Target, acyl-[acyl-carrier-protein]--UDP-N-acetylglucosamine O-acyltransferase from the spotted fever group (possibly one domain of it): MDYDKRALYYWAKMYTEQLKEGSDYVALNKTIEIHILNFTSITDTDEYHNSFQLKEIKSGLVYFKDIELHTIEINKFAKHPKEELSDVVKKVKNALDIWLAF

Starting binder: MNFKRILKKGGILEVLEKKDEKGKPVIDIFYVKKKKNIIIAIKLDLKSGKKLAEEFIEYFIENH

Computed backbone of the complex, before any changes:
């Protein structure tokens, strides 16, 4: 259950690798990381898809926009009996189409 | 199933069967599209997730 640190590590590695020696920080672009798991890592919710971004703690204002993280825990479909595994897999594939097309 | 392949749309698909930190067998499917700054990281328990891994691998090869 240590994927949260590995997720942040991979994100940071890809983000910083955008910056070549001598480049201006304006060259850094938003980096999106999507983790798809068939085991539970986030125990505080029954939701299978969770999305994370930076927000100001009190107001919810979004200012720092370069980080966006998703976790999709496919195994949690069993806690939502109206959905079959094949339906969840189709939803994940459709989301991948959208994320990878933009 | 251990391979690394550049797919038709330029992303790199990497599939690794390995053991996690606790010795549990897993399949890691990693798809990186650097031009879009997107990382897709799929981690499945090997025993229960082999067929699902094949579905995701086929999905990437056929569509990306």
């Amino acid at each position: 259950m240590d994927y949260d640190k590995r997720a942040l590590y991979y994100w940071a590695k890809m983000y910083t690798e955008q910056l070549k020696e001598g480049s201006d920080y304006v060259a850094l672009n938003k980096t999106i990381e999507i983790h798809i798991l068939n085991f539970t890592s986030i125990t505080d919710t029954d939701e299978y898809h969770n999305s994370f971004q930076l927000k100001e703690i009190k107001s919810g204002l979004v200012y720092f926009k370069d980080i966006e993280l998703h976790t999709i825990e496919i195994n949690k479909f069993a806690k939502h009996p109206k959905e079959e595994l094949s339906d969840v897999v189709k939803k994940v594939k459709n989301a991948l189409d959208i994320w990878l097309a933009f | 199933m251990n391979f690394k392949r550049i797919l038709k749309k330029g992303g790199i698909l990497e599939v690794l069967e390995k053991k996690d930190e606790k010795g549990k067998p897993v399949i890691d499917i990693f798809y990186v599209k650097k031009k879009k700054n997107i990382i897709i990281a799929i981690k499945l328990d090997l025993k229960s997730g082999k067929k699902l891994a094949e579905e995701f691998i086929e999905y990437f090869i056929e569509n990306h």

All structures and binding changes here are computed predictions, not laboratory measurements.

## Variant 1

Does I42L+L52W damage the interface? Binder I42, in strand 4, packs on target I36, and binder L52, in the helix, on target I74 and V89.

Result: Yes, predicted binding suffers greatly. L42 keeps its partner, while W52 touches target I36, I74, L85 and V88. The salt bridge from binder E55 to target K93 breaks, perhaps because the bulky ring displaces the helix.

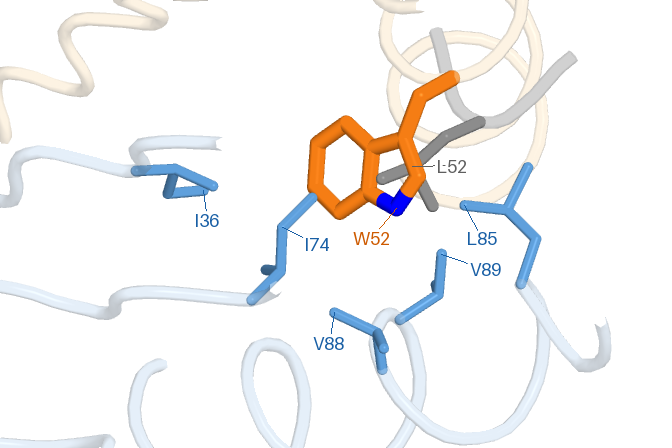
L52W near target I36, I74, L85, V88 and V89, with the old side chain gray, the new one orange and target residues blue. The close-ups each come from a single predicted structure, whose polar contacts are dashed; the text follows the consensus of the predictions, so the two can differ.

## Variant 2

Does F60M+H64F bind less well than the parent sequence? Binder F60, in the helix, grazes target L96 and L100, and the terminal H64 rests on L100.

Result: Yes, it is predicted to bind less well. F64 reaches both leucines, but M60 makes no stable contact, and binder F56 and Y59 leave target L96. Helix packing seems to loosen.

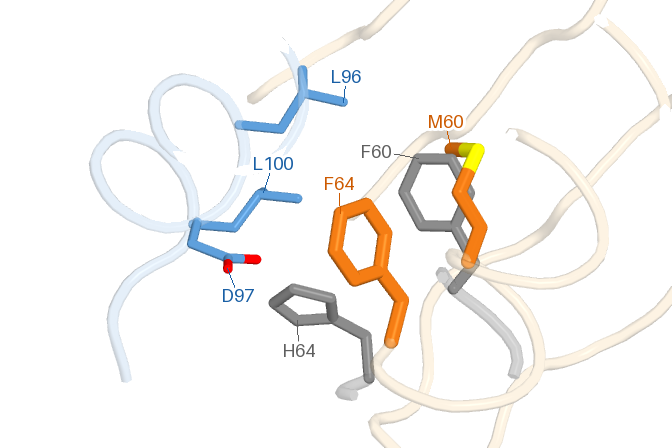
F60M+H64F near target L96, D97 and L100.

## Variant 3

Is binding lost with N37R+A41L? Both sit in binder strand 4, which pairs with a target strand; N37 touches target T31, and A41 touches H35.

Result: No, predicted binding improves, and this becomes the parent sequence. R37 adds packing on target Q18 and hydrogen bonds to the backbones of M14 and K30, while L41 reaches Y10. Both longer side chains bridge to a target helix, so either may help.

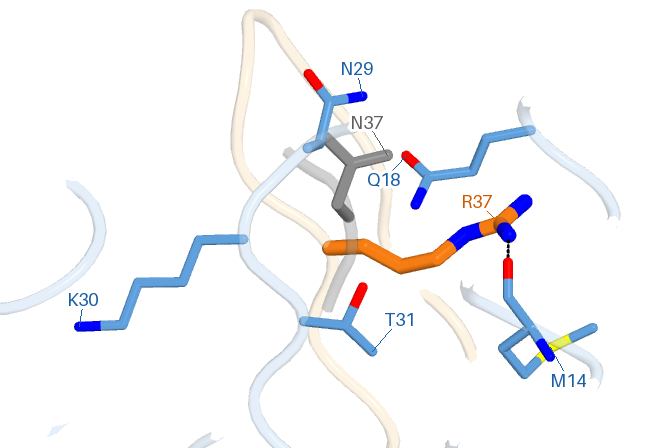
N37R near target M14, Q18, K30 and T31.

## Variant 4

Is L16I+Y59F harmful to the interface? Binder L16, in strand 2, has no lasting target contact. Y59, in the helix, packs on target K93, L96 and D97 and hydrogen-bonds to D97.

Result: Yes, binding likely suffers. I16 stays off the target, and F59 keeps the packing but lacks the hydroxyl that bonds to D97. That loss may matter, though contacts change elsewhere too.

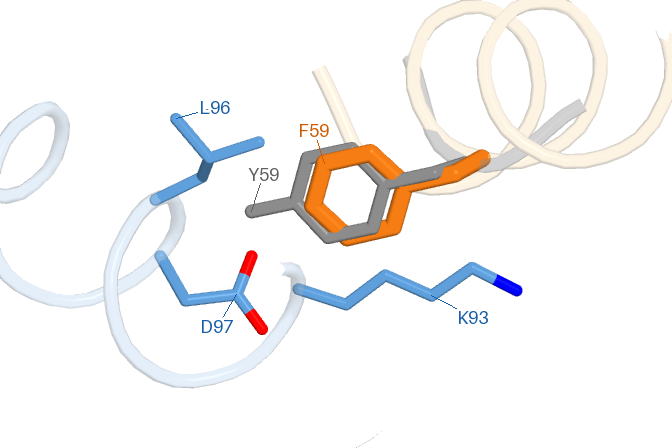
Y59F near target K93, L96 and D97, with the old binder overlaid on the new pose.

## Variant 5

Does D45A+Y59F bind less well than the parent sequence? Binder D45, in strand 4, only brushes target N38, while Y59 hydrogen-bonds to target D97.

Result: Yes, modelled binding is weaker. The binder shifts, A45 makes a backbone hydrogen bond to target N38, and binder H64 bonds to D97. These gains apparently fail to offset the bonds lost by binder residues 36, 37 and 59.

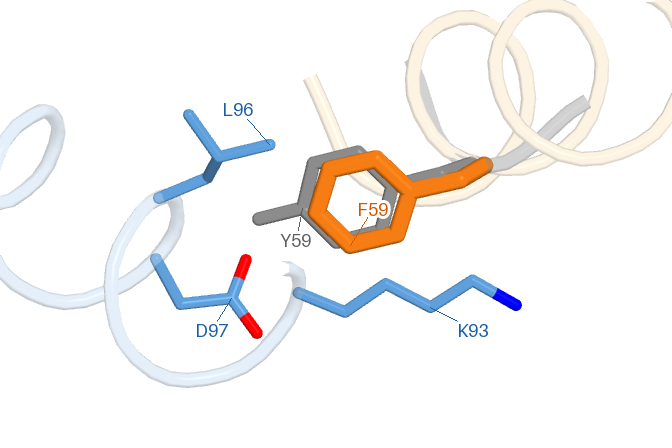
Y59F beside target K93, L96 and D97, with the old binder overlaid on the new pose.

## Variant 6

Does binding fall with K35D+R37G? Binder loop residue K35 touches target V26, N29 and K30, and R37 contacts target M14, Q18 and K30 through I32.

Result: Yes, predicted binding declines. D35 loses contact, and G37 keeps only its backbone pairing with target I32. The long side chains probably help secure this end of the strand.

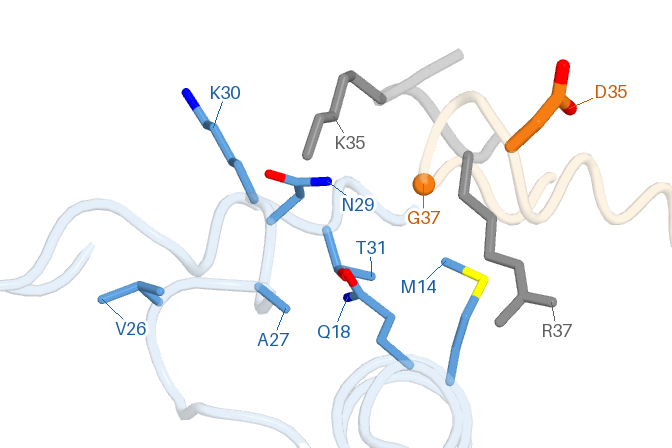
K35D+R37G near target M14, Q18, V26 and N29 through T31.

## Variant 7

Does V32Y+K43R hurt the interface? Binder V32, in strand 3, grazes target N29. K43, in strand 4, pairs with target I36 and N38 and packs on L37 and F39, close to the like charge of R6.

Result: No, it likely benefits binding, and it becomes the parent sequence. Y32 still only grazes target N29, but strand 4 slides by two residues: R43 pairs with target I34 and I36 and packs on Y10. Binder D20 and K22 gain salt bridges to target R6 and D2. The new alignment may explain the gain, though neither substitution is tested alone.

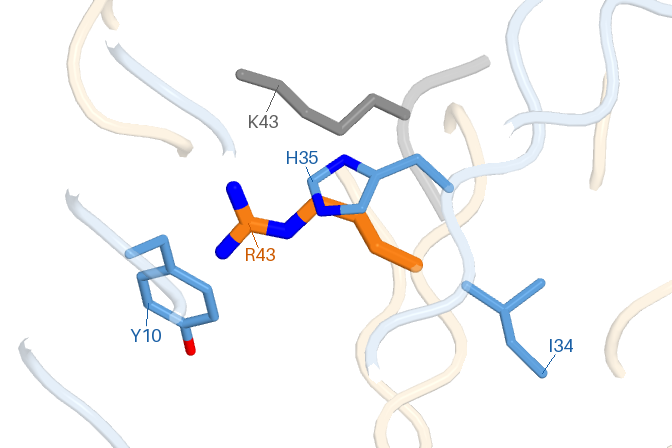
K43R near target Y10, I34 and H35, with the old binder overlaid on the new pose.

## Variant 8

Does I39L+L52I bind less well than the new parent sequence? Binder I39, in strand 4, packs on target Q18 and N29, and L52 on target I36 and L85.

Result: No, it is predicted to bind about as well, and the parent sequence stays. L39 moves to target M14, T31 and E33, while I52 adds V89. These similar hydrophobic side chains seem to trade contacts without net gain.

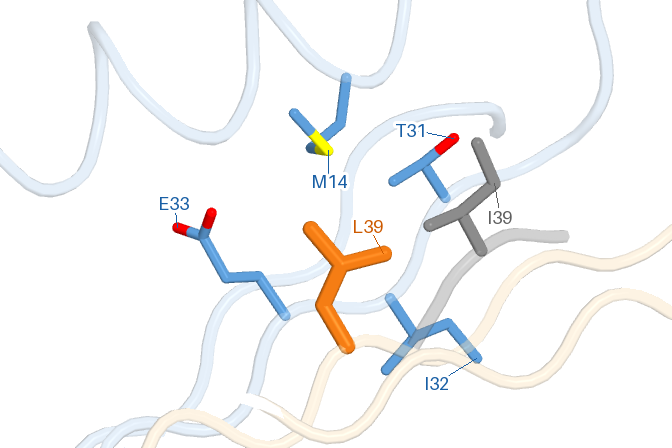
I39L near target M14 and T31 through E33, with the old binder overlaid on the new pose.

## Variant 9

Is binding lost with D45A+Y59F in this parent sequence? Binder D45 now packs on target N38, and Y59 still hydrogen-bonds to target D97.

Result: No, predicted binding is preserved, though the pair is not kept. A45 pairs with the backbone of target I36, and binder H64 bonds to D97 as F59 lets go. H64 also does this in variant 5, so the different outcome may instead reflect the realigned strand.

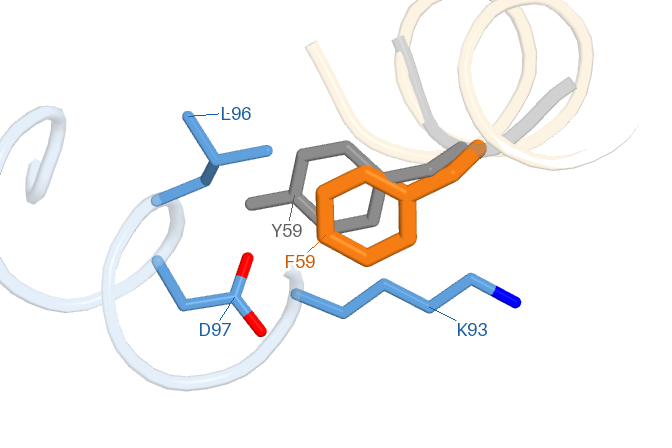
Y59F near target K93, L96 and D97.

## Variant 10

Does K22A+L41F damage the interface? Binder loop residue K22 forms a salt bridge with target D2 and packs on R6. L41 packs on target Y10, M14 and E33.

Result: No, binding likely holds, and the parent sequence stays. A22 gives up the salt bridge, suggesting it is dispensable. F41 loses target Y10 but keeps M14, E33 and the backbone pairing.

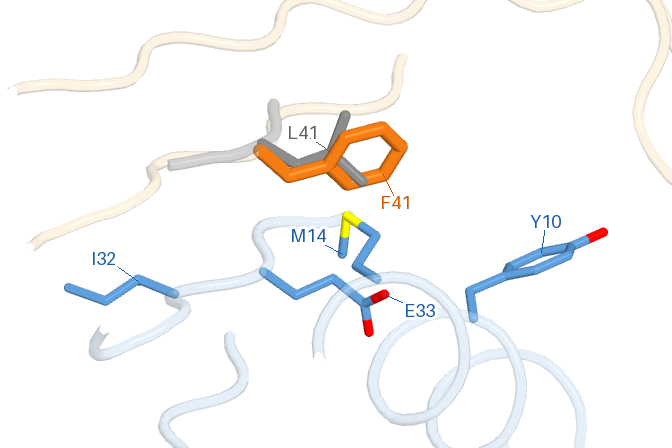
L41F near target Y10, M14, I32 and E33.

## Variant 11

Does D45A+L52I bind less well than the parent sequence? Binder D45 lies against target N38, and L52 against target I36 and L85.

Result: Yes, computed binding is weaker. A45 has no stable contact, and I52 exchanges target I36 for V89. Each substitution is tolerated in another pair, so losing both neighboring contacts at once may be the problem.

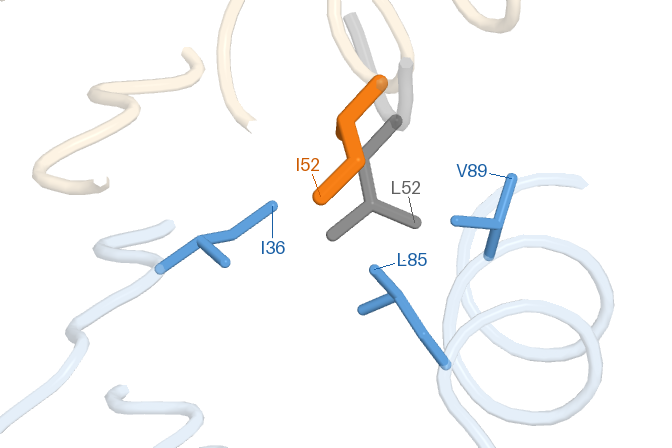
L52I near target I36, L85 and V89.

## Variant 12

Does binding drop with Y31V+R37T? Binder Y31, in strand 3, packs on target L100, and R37 hydrogen-bonds to the backbones of target V26, L28 and K30.

Result: Yes, predicted binding drops sharply. V31 barely reaches target L100, and T37 only skims N29 and K30. Both shorter side chains probably give up useful anchors.

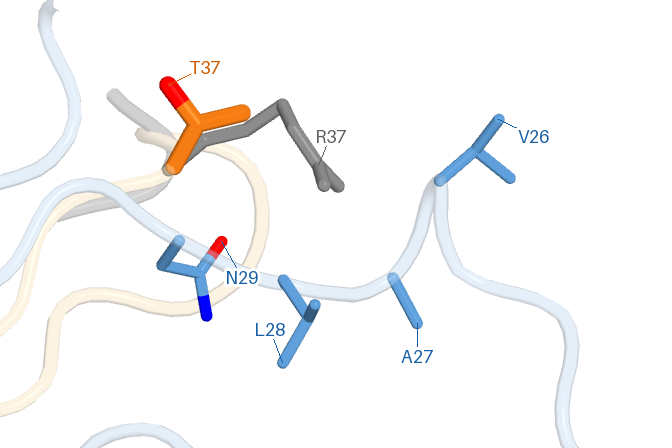
R37T near target V26 through N29.

## Variant 13

Is K33V+L44M harmful to the interface? Binder K33, in strand 3, packs on target L100 and bonds to its backbone. L44, in strand 4, packs on target I36.

Result: No, binding likely holds, without displacing the parent sequence. V33 loses contact and M44 only brushes target I36, but binder K36 gains packing and a hydrogen bond at target F102, which may compensate.

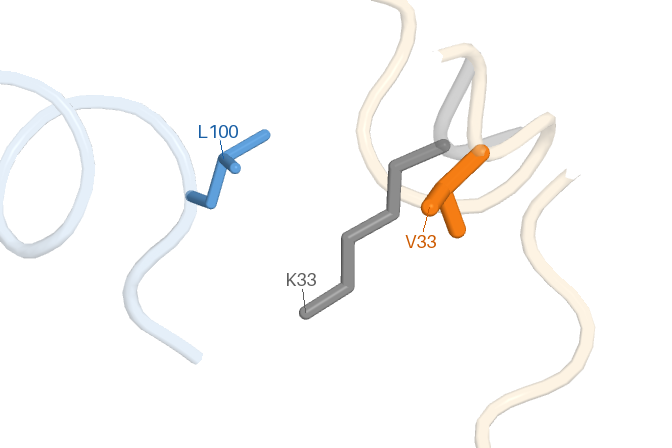
K33V near target L100.

## Variant 14

Does L41F+S48V bind less well than the parent sequence? Binder L41 touches target Y10, M14 and E33, and loop residue S48 hydrogen-bonds to target N38.

Result: No, predicted binding is about equal, and the parent sequence stays. F41 again loses target Y10, while V48 packs on N38 and I74. Hydrophobic contact may stand in for the hydrogen bond.

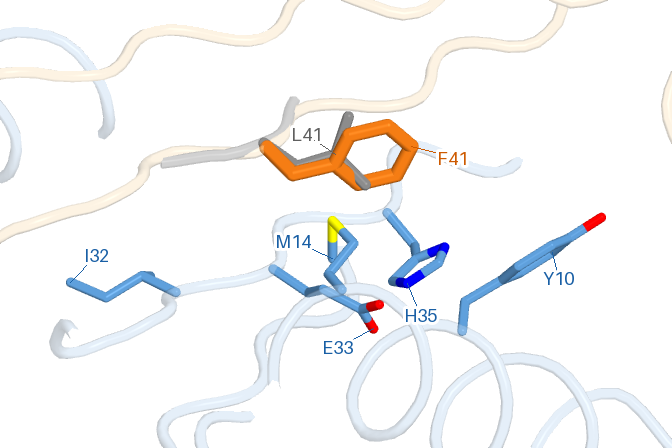
L41F near target Y10, M14, E33 and H35.

## Variant 15

Is binding lost with K33L+I38F? Binder K33 contacts target L100, and I38, in strand 4, packs on target I32 and W99.

Result: Yes, predicted binding falls steeply. L33 loses contact, while F38 adds target K30 and L100. Variant 13 tolerates losing K33, so suspicion falls on the larger ring, which may fit poorly despite touching more.

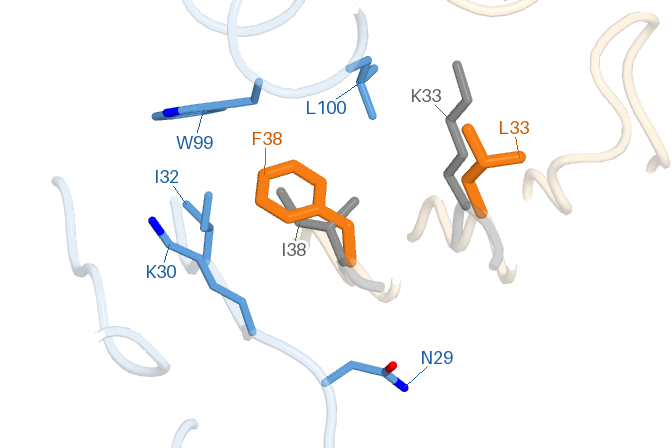
K33L+I38F near target K30, I32, W99 and L100.

## Variant 16

Does L41N+I42L damage the interface? Binder L41 packs on target Y10, M14 and E33, and I42 on target I34.

Result: Yes, binding likely suffers badly. The strand slips back to its earlier alignment, with N41 bonding to target H35 and L42 touching I36. A polar residue may sit poorly beside target M14, but I42L also appears in variant 1 and could contribute.

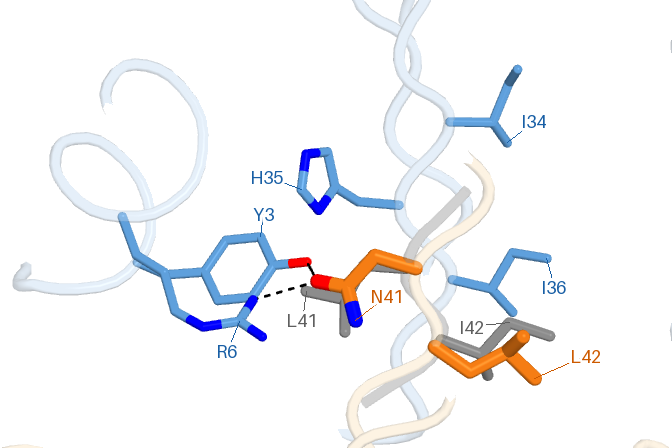
L41N+I42L near target R6 and I34 through I36, with the old binder overlaid on the new pose.

## Variant 17

Does K22H+L52E bind less well than the parent sequence? Binder K22 contacts target D2 and R6, and L52 packs on target I36 and L85.

Result: Yes, it is predicted to bind far less well. The binder shifts, H22 loses contact, and E52 lies against target L85 and V89. Since variant 10 tolerates losing K22, a charge on this hydrophobic patch is the likelier cause.

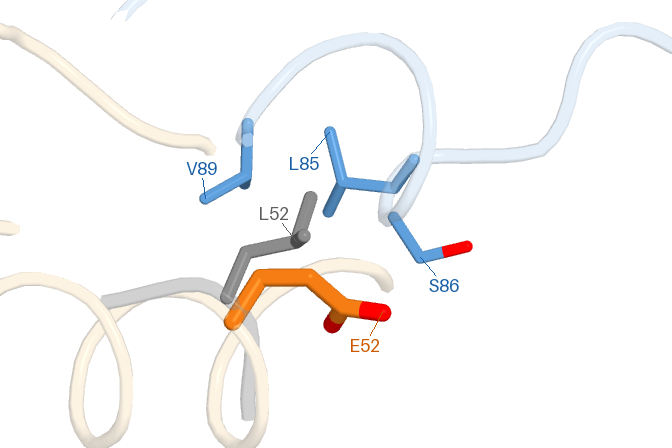
L52E near target L85, S86 and V89, with the old binder overlaid on the new pose.

## Variant 18

Does binding decline with D28W+L41H? Binder D28, in strand 3, hydrogen-bonds to target Y10, and L41 packs on target Y10, M14 and E33.

Result: Yes, predicted binding declines greatly. The binder moves, W28 grazes target M14, and H41 packs on Y10 and H35. Both salt bridges to target D2 and R6 disappear. Bulk at 28 or polarity at 41 could be responsible.

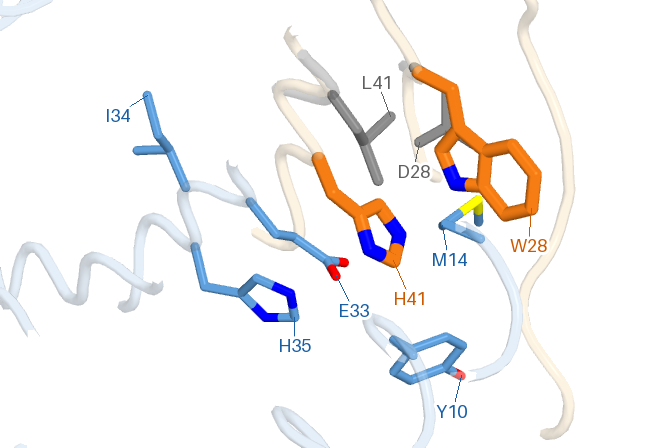
D28W+L41H near target Y10, M14 and H35, with the old binder overlaid on the new pose.

## Variant 19

Does L41A+H64Y hurt the interface? Binder L41 sits against target Y10, M14 and E33, and H64 against target L100.

Result: No, binding likely holds, and the parent sequence stays. A41 retains target M14 and the backbone pairing, while Y64 adds hydrogen bonds to L96 and D97. Either size matters little at 41, or Y64 compensates.

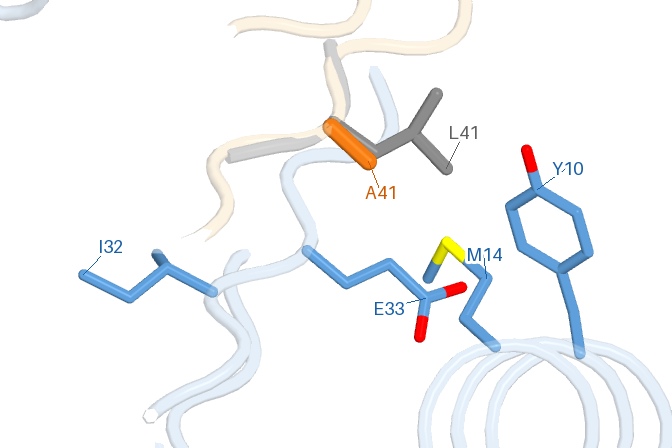
L41A near target Y10, M14, I32 and E33.

## What the predictions favor

Variant 7 is best overall, carrying V32Y+N37R+A41L+K43R. It has a confidently modelled interface and is predicted to bind far better than the starting binder.

Final binder: MNFKRILKKGGILEVLEKKDEKGKPVIDIFYYKKKKRIIILIRLDLKSGKKLAEEFIEYFIENH

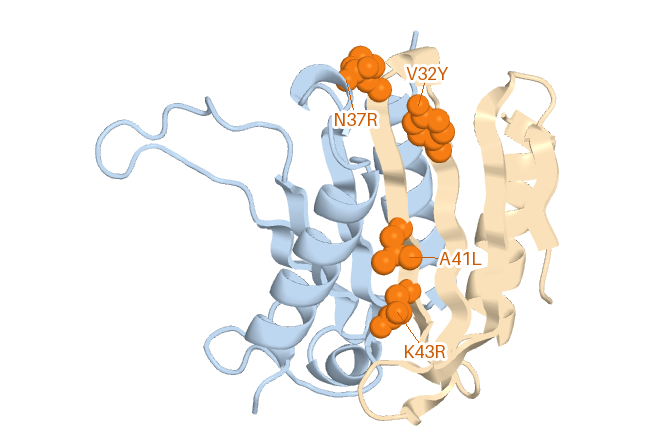
The final complex, with the target pale blue, the binder pale orange and side chains that differ from the start as orange spheres.

The predictions favor a binder strand, residues 37 to 43, paired with target K30 through I36. Arginine at binder 37 bonds to the target backbone at V26 and L28, and arginine at 43 lies against target Y10. Between them, isoleucines at binder 38, 40 and 42 cover target I32, I34, L96, W99 and L100. Binder 41 suits a nonpolar side chain facing target M14, with alanine, leucine and phenylalanine all tolerated.

The binder's helix supplies hydrophobic packing: an aliphatic residue, preferably leucine, at 52 against target I36 and L85, and aromatic rings at 56, 59 and 60 along target V89 to D97. The hydroxyl of binder Y59 and the lysines at 22 and 33 appear dispensable in the final sequence.

The predictions argue against short side chains at binder 37, polar ones at 41, leucine at 42, a bulky ring at 38, and tryptophan or glutamate at 52. Because every variant combines two substitutions, each of these preferences remains an inference.